# Shaping a minibinder against the chaperone FliS

The starting design is a helical minibinder of 63 residues, modelled against FliS, a flagellar export chaperone from a Gemmatimonadaceae bacterium.

Target sequence: MTYPSRVSQYREIQVMSASPARLTVLLFEHLEVVMRRAQTAMRSEQVELRVENMGKARAIVSELLTTLDIDNGGAIAIDLSMLYGFLLAEMVDVGIRRDVKRLSRLIGIVNTLSTAFADAAKQVDDVASVPLAATA

Starting binder: MELSAEEAELLASGASGEDEEYRKELLKEWARRNGKKNPSEVVLALAQNREKALGPFDEARRQ

Co-folded model of the target and the binder:
């Protein structure tokens, strides 16, 4: 039988209380962390840490792909599915070749997308909170 | 090549079990919510700035 630790309880509450938009942002932020950690491990030839963090990155991207709502996401959801598939394939090849420069390009793609998701999340919140006092 | 202090801390933080527990909690909650039709709203909002969001990907696949 597994009991959550005190630290685990605080993290569970933070995650469970996050809005859907905020949860998306948190997930992408962590994806960036594990990708950068894998790149740093690759540069310093720490093979075990590289393999571990690339695996974590692939797991996050795989979940994003398999849960993507193609039916309601329009053309942008199709674009995202292609991007996620590209990341998954590249992460395998980059790991085999230990190609730090290609990994940097993948991190750049993720960073740009993460920033765009953060902006989109803010737009969703801002529309919901436009004050009545605004002038015409 | 020498690692910066920030890079060394990044590697050290990845060795702890707390980072893995955070990832598991994120994925668990993500899976729970997306079985209930979320977050399509944010994805659709992303479409308003498609070129900005996906530009680097478009460049990468163009060769």
């Amino acid at each position: 039988m597994t009991y959550p630790s005190r630290v685990s309880q605080y993290r569970e509450i933070q995650v469970m209380s996050a809005s859907p938009a905020r949860l998306t942002v948190l997930l992408f932020e962590h994806l960036e962390v594990v990708m950068r950690r894998a790149q740093t491990a690759m540069r310093s030839e720490q093979v075990e840490l590289r393999v571990e963090n690339m695996g974590k990155a692939r797991a996050i991207v795989s979940e994003l792909l398999t849960t993507l709502d193609i039916d309601n996401g329009g053309a942008i959801a199709i674009d995202l599915s292609m991007l996620y598939g590209f990341l998954l394939a590249e992460m395998v090849d980059v790991g085999i070749r230990r190609d730090v420069k290609r990994l940097s390009r993948l991190i750049g793609i993720v960073n740009t997308l993460s920033t765009a998701f953060a902006d989109a999340a803010k737009q969703v919140d801002d529309v919901a909170s436009v004050p009545l006092a605004a002038t015409a | 090549m020498e690692l910066s202090a920030e890079e060394a801390e990044l590697l050290a933080s990845g060795a702890s079990g707390e980072d893995e527990e955070y990832r598991k909690e994120l994925l668990k909650e993500w899976a729970r919510r997306n079985g209930k039709k979320n977050p399509s709203e944010v994805v659709l909002a992303l479409a308003q700035n498609r070129e900005k969001a996906l530009g680097p990907f478009d460049e990468a696949r163009r060769q």

The binder's first helix lies by the target's Arg37 and Thr40. Its second sets Leu26, Leu27 and Trp30 against a largely hydrophobic surface that includes the target's Leu23, Leu27 and Ile60. Its third and fourth reach the target's Leu80, Phe86 and Phe117. Structures and outcomes alike are computed, so each effect reflects how a predicted interface is rated, with nothing measured.

## 1. W30F

The binder's Trp30, in helix 2, rests on the target's Leu23, Thr24, Leu27, Glu63, Leu64 and Thr67, and hydrogen-bonds to Thr67. Is predicted binding gained or reduced with W30F?

Gained, and this design becomes the running best. Phe30 gives up the hydrogen bond and Leu23 but keeps the other contacts. A smaller, wholly nonpolar ring may fit this site more comfortably.

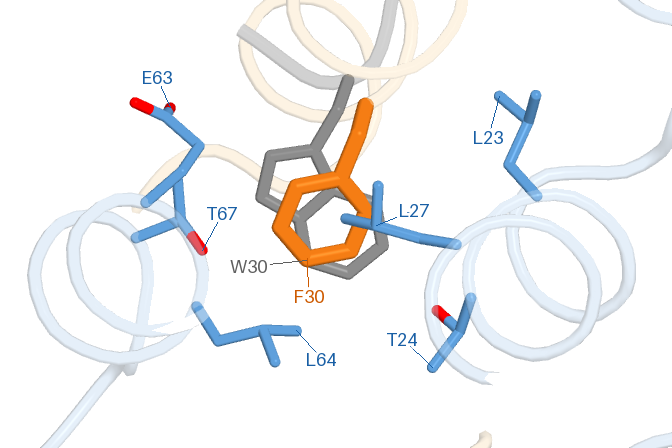
W30F among the target's Leu27, Glu63 and Thr67, with the old side chain gray, the new one orange and target residues blue. Here and below, any dashes link polar atoms that lie close in one sampled model; the discussion ignores those that don't recur across predictions.

## 2. E20S+E25Q+L54E

In helix 2, Glu20 forms a salt bridge with the target's Lys56 and Glu25 touches its Val15; in helix 4, Leu54 lies against its Asp79. Does E20S+E25Q+L54E reduce predicted affinity?

Yes, it seems to fall sharply, and the binder can no longer be placed reliably. Serine cannot form the salt bridge, and Glu54 would put an acid beside an acid. Either could contribute.

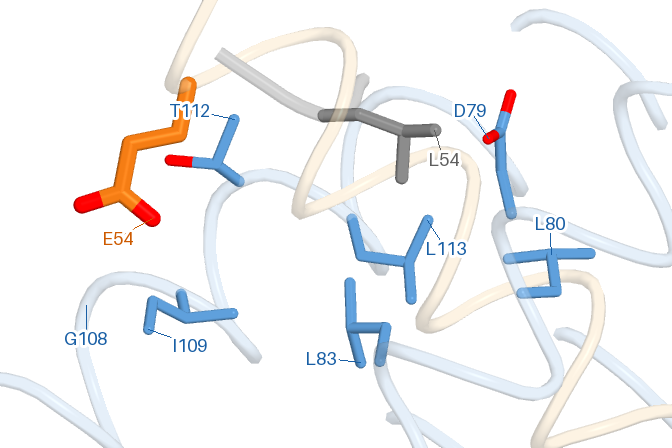
L54E near the target's Asp79, Leu80 and Leu83, with the variant laid onto the earlier pose.

## 3. E25M+P39F+S40N

Glu25 touches the target's Val15. In helix 3, Pro39 now meets the target's Asn72, while Ser40 has no lasting partner. If E25M+P39F+S40N were made, would it be expected to lose grip?

No, its modelled grip tightens, and these changes carry forward. Met25 spreads across the target's Glu12, Val15 and Met16. Phe39 nestles among its Thr24, Leu64, Thr67, Leu68 and Phe117, and Asn40 hydrogen-bonds to its backbone at Asn72 and Gly73. Burying more nonpolar surface plausibly helps, though no single change can take the credit.

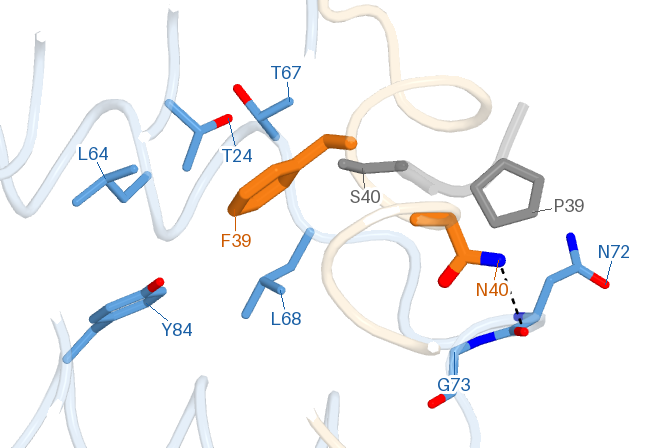
P39F and S40N by the target's Leu64, Leu68 and Asn72, with the old binder laid onto the new pose.

## 4. R23V+L27R+F30Y

Along helix 2, Arg23 touches the target's His30, Lys56 and Ile60; Leu27 meets its Leu27, Ile60 and Glu63; and Phe30 sits by its Leu64 and Thr67. Is computed binding gained or reduced with R23V+L27R+F30Y?

Neither; it is about level, and the running best stands. Arg27 trades hydrophobic contacts for a salt bridge to the target's Glu63 and a backbone hydrogen bond at Ala59. Val23 loses the target's His30, and Tyr30 shifts toward its Leu23. Gains and losses may cancel.

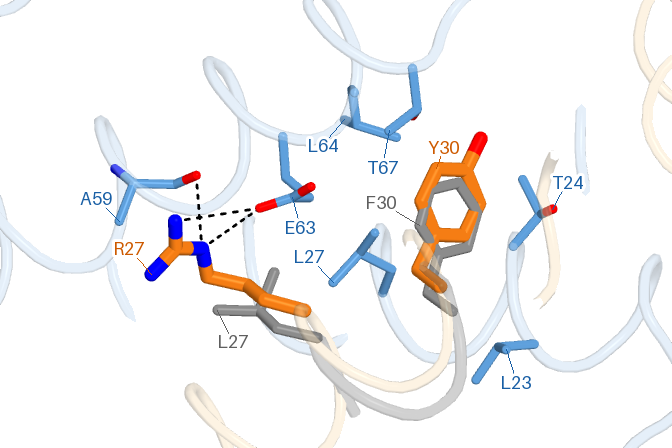
F30Y and L27R beside the target's Leu23, Ala59 and Glu63.

## 5. D19N+N34M

Asp19, in helix 2, pairs with the target's Arg37. Asn34, in the following loop, hydrogen-bonds to the target's Thr24 and the backbone of its Pro20. Does D19N+N34M reduce modelled affinity?

Yes, it seems to drop steeply. Asn19 bonds to the target's Arg11 instead, and Met34 merely leans on its Pro20 and Leu23. Losing the salt bridge, the loop's hydrogen bonds, or both could explain the drop.

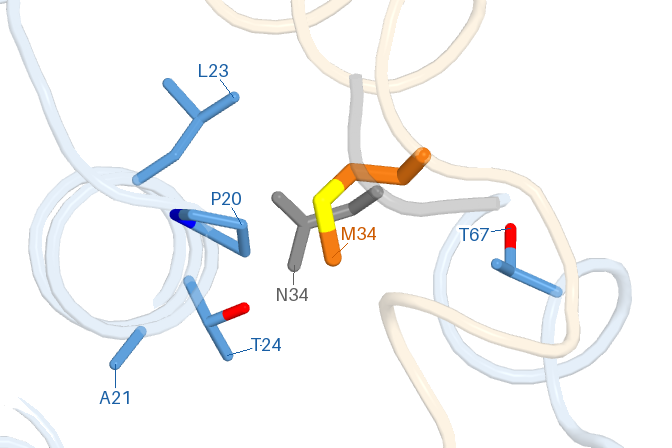
N34M near the target's Pro20, Leu23 and Thr24.

## 6. F39W+A45L

In helix 3, Phe39 occupies the pocket by the target's Leu64, Leu68 and Phe117, and Ala45 touches its Ala120. Would an F39W+A45L variant be expected to lose grip?

Yes, its predicted grip loosens. Leu45 extends to the target's Gln123, but Trp39 finds no stable contact, and the neighboring Asn40 loses its hold on the target's Asp69 and Asn72. Tryptophan is probably too bulky for the pocket.

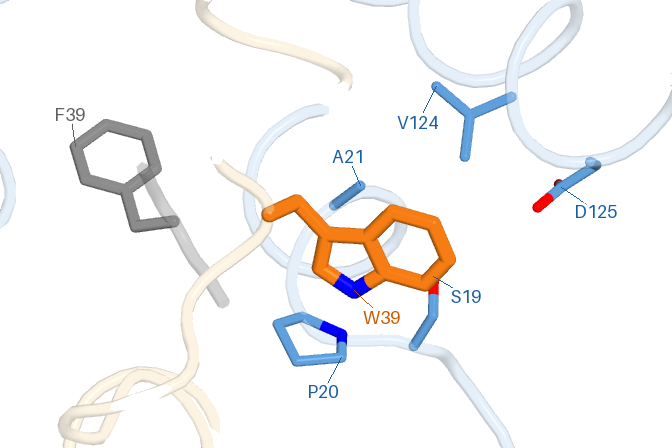
F39W with the target's Pro20, Ala21 and Val124, the old binder laid onto the new pose.

## 7. N38R+L44Q

Also in helix 3, Asn38 rests on the target's Pro20, and Leu44 on its Gly73. Is predicted binding gained or reduced with N38R+L44Q?

Gained, making this the new running best. Gln44 hydrogen-bonds to the backbone of the target's Gly73, while Asn40 gives up its backbone bonds and Arg38 has no regular partner. An amide may suit this exposed loop better than leucine, but the contacts explain the gain only partly.

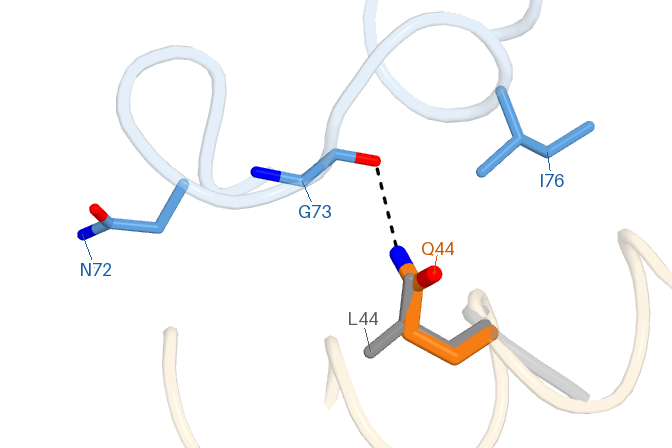
L44Q beside the target's Asn72, Gly73 and Ile76.

## 8. S13A+K24R

Ser13, in helix 1, hydrogen-bonds to the target's Arg37; Lys24, in helix 2, stays clear of the target. Does S13A+K24R reduce computed affinity?

No, it seems steady, and neither change is kept. Ala13 only grazes the target's Arg37, and Arg24 remains unengaged. The serine's bond appears dispensable, perhaps because the binder's Asp19 still holds that arginine.

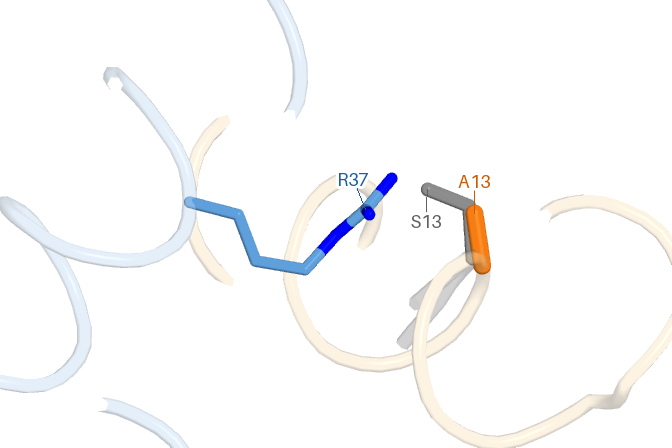
S13A next to the target's Arg37.

## 9. A45N+F57Y

Ala45 touches the target's Ala120, and Phe57, in helix 4, lies on its Met82, Leu83 and Phe86. If A45N+F57Y were made, would its predicted grip slip?

Yes, it loosens. Asn45 gains a hydrogen bond to the target's Gln123, and Tyr57 exchanges its Met82 for Ile109. Far away, the binder's Glu7 loses its salt bridge to the target's Arg43. A hydroxyl may sit poorly in the oily patch, although either change could be responsible.

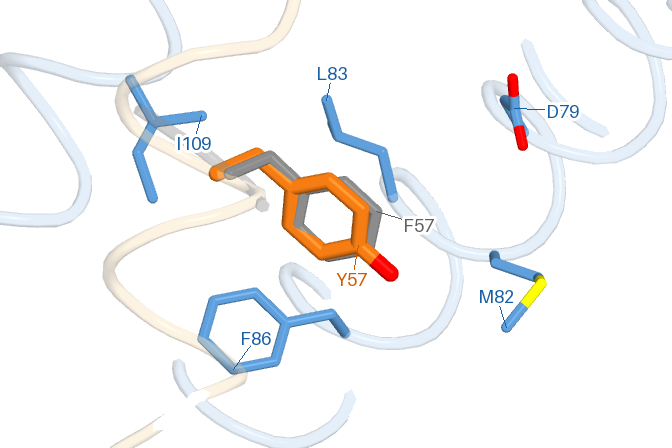
F57Y among the target's Met82, Leu83, Phe86 and Ile109.

## 10. A31R

Ala31, in helix 2, just brushes the target's Glu63. Is modelled binding gained or reduced with A31R?

Neither; it is essentially unchanged, so alanine stays. Arg31 does form a salt bridge with the target's Glu63. Such a pair may earn little once both charges shed water and the long side chain loses freedom.

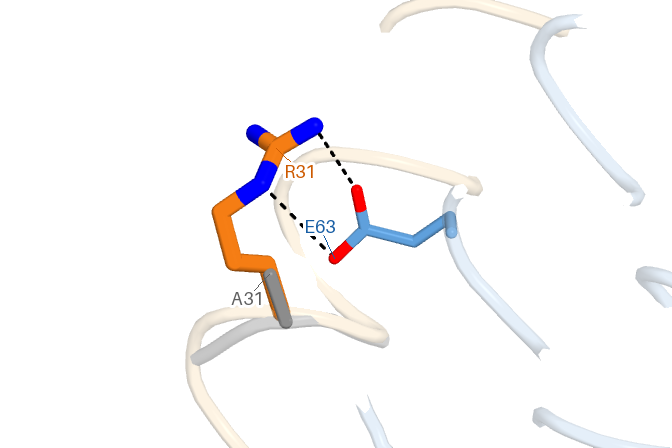
A31R beside the target's Glu63.

## 11. K36Y+E41Q

In helix 3, Lys36 lies along the target's Leu68 and Asp69 and hydrogen-bonds to the Leu68 backbone. Glu41 hardly reaches the target's Val124. Does K36Y+E41Q reduce predicted affinity?

Yes, it seems to decrease greatly. Tyr36 keeps the packing but lacks the hydrogen bond and the positive charge near the target's Asp69, while Gln41 remains peripheral. The lysine is the likelier loss, though it is not tested alone.

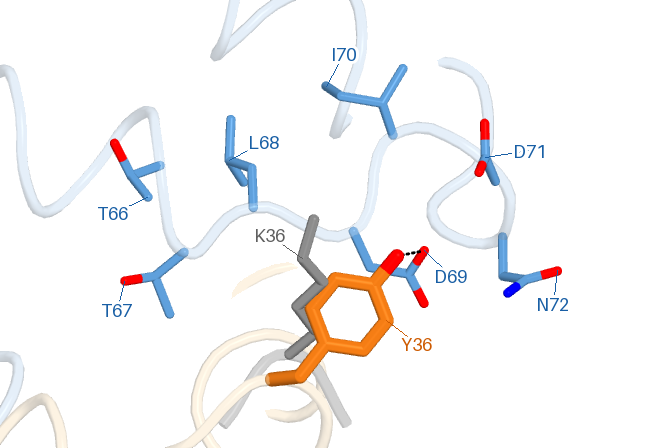
K36Y by the target's Leu68, Asp69 and Asp71.

## 12. K28R+A31R+K37V

Neither Lys28 in helix 2 nor Lys37 in helix 3 engages the target, and Ala31 skims its Glu63. Would a K28R+A31R+K37V variant be expected to lose grip?

Yes, its computed grip loosens badly. Arg31 again pairs with the target's Glu63, while Arg28 and Val37 stay off the interface, so the contacts offer no explanation. Since A31R alone is neutral, suspicion falls on the other changes or the combination; valine might disturb helix 3.

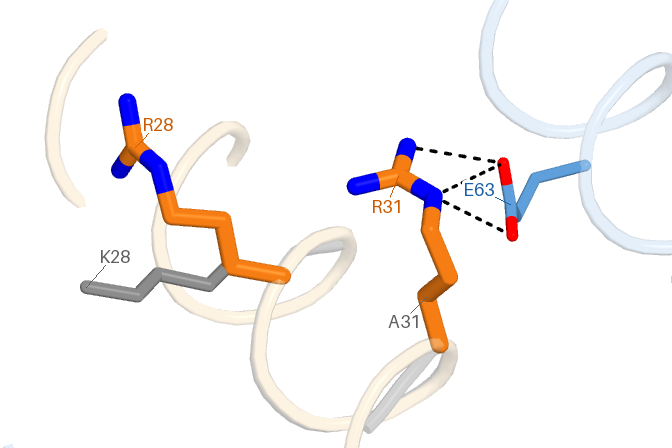
A31R and K28R, shown with the target's Glu63.

## 13. E20L+N34Y+A53S

Glu20 pairs with the target's Lys56, Asn34 bonds to its Pro20 backbone, and Ala53, in helix 4, lightly touches its Thr112, Leu113 and Ala116. Is predicted binding gained or reduced with E20L+N34Y+A53S?

Reduced, by a wide margin, and no dependable pose emerges. As in design 2, the acid at position 20 is gone. However, a bulky tyrosine in the loop or a polar serine near the target's Leu113 could also be at fault.

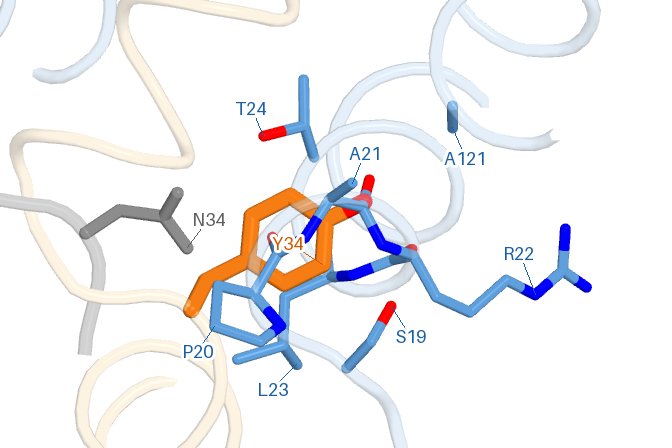
N34Y near the target's Pro20, Leu23 and Thr24, with the variant laid onto the earlier pose.

## 14. K24R

The binder's Lys24 has no consistent partner on the target. Does K24R by itself reduce modelled affinity?

No, it seems steady, and the running best remains. Arg24 makes no lasting contact either, and keeping the same charge away from the interface presumably alters little.

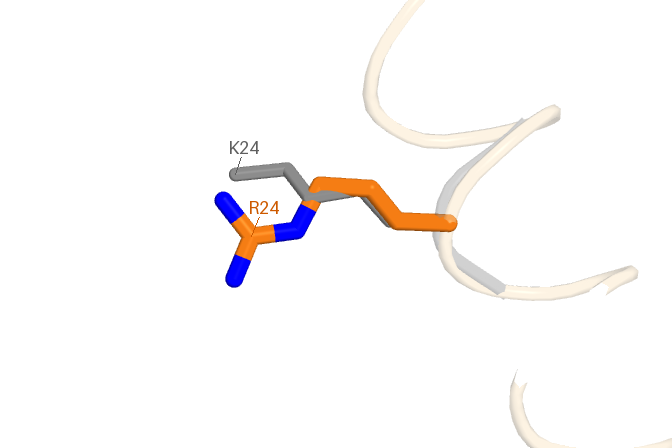
K24R, with no target residue close enough to draw.

## 15. E20K+P56A

Glu20 bridges to the target's Lys56, and Pro56, in helix 4, rests on its Ile109 and Thr112. If E20K+P56A were made, would it be predicted to lose grip?

Yes, its modelled grip weakens. Lys20 finds no partner, and Ala56 keeps only the target's Thr112. Charge reversal beside the target's lysine and thinner packing in helix 4 are both plausible costs.

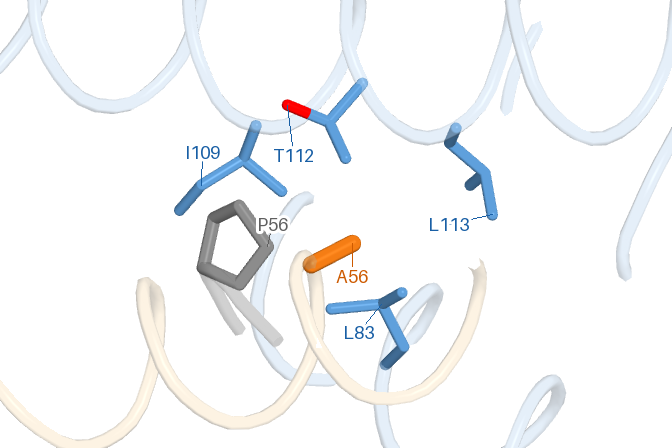
P56A near the target's Leu83, Ile109 and Thr112.

## 16. N34M

The loop residue Asn34 sits on the target's Pro20 and hydrogen-bonds to its backbone. Is computed binding gained or reduced with N34M alone?

Neither; it holds about even, and asparagine is retained. Met34 stays on the target's Pro20 without the hydrogen bond. This points to D19N as the main cost in design 5, although the running best has changed since then.

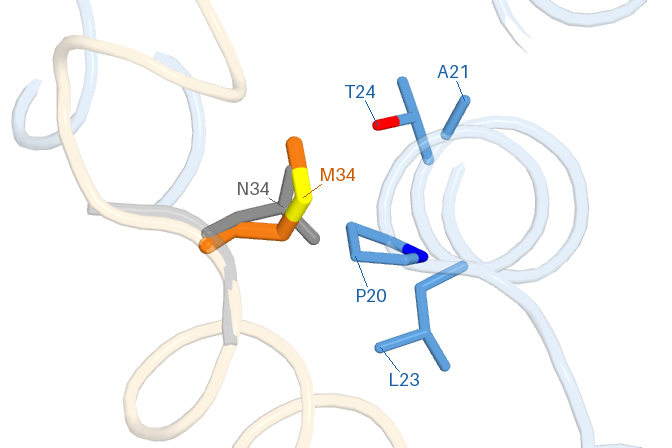
N34M by the target's Pro20, Ala21 and Leu23.

## 17. R33K+F39R+E51S

Arg33, in helix 2, hydrogen-bonds to the target's backbone at Val15 and Ala18. Phe39 fills the pocket by the target's Leu64 and Phe117, and Glu51, in helix 4, is unengaged. Does R33K+F39R+E51S reduce predicted affinity?

Yes, it seems to decrease. Lys33 still bonds to the target's backbone, at Met16 and Ala18, and Ser51 remains free, but Arg39 makes no settled contact. Vacating the hydrophobic pocket is the likeliest cause, as in design 6.

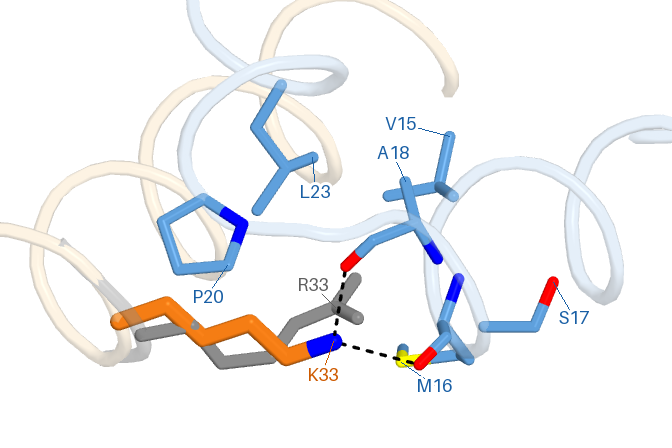
R33K beside the target's Val15, Met16 and Ala18.

## What the target wants

The overall best is design 7, which carries E25M+W30F+N38R+P39F+S40N+L44Q. Its interface is confidently modelled, and its predicted binding is far better than the start's.

Final binder: MELSAEEAELLASGASGEDEEYRKMLLKEFARRNGKKRFNEVVQALAQNREKALGPFDEARRQ

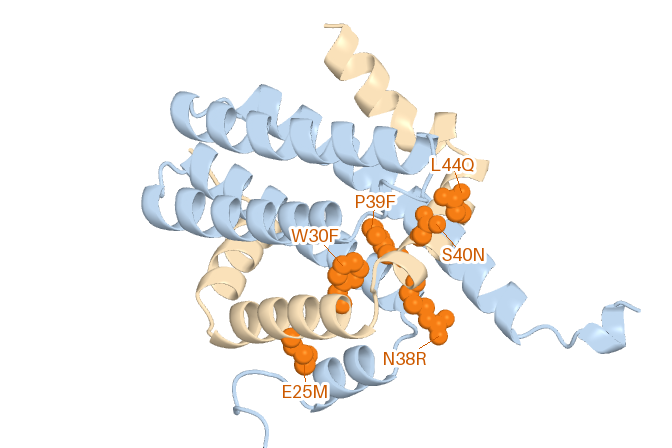
The final complex, with the target pale blue, the binder pale orange and side chains that differ from the start as orange spheres.

The predictions favor phenylalanine at binder positions 30 and 39, both against the target's Leu64 and Thr67. Only Phe30's benefit is isolated, but designs with tryptophan or arginine at 39 leave the pocket and fare worse. Met25 over the target's Val15 and Met16, and Gln44 by its Gly73, belong to favored combinations. Leu26, Val42, Val43 and Leu46 supply further nonpolar packing, though none is varied.

Around this core, the predictions favor keeping the binder's Asp19 and Glu20 opposite the target's Arg37 and Lys56, Lys36 by its Leu68 and Asp69, and Pro56 and Phe57 on the surface around its Ile109 and Phe86. This evidence comes from combined changes, as does the caution against enlarging Ala45 or placing an acid near the target's Asp79. Added salt bridges to its Glu63 bring no predicted gain. Above all, the predictions favor well-sized nonpolar side chains in the pockets, with the existing charge pairs left intact.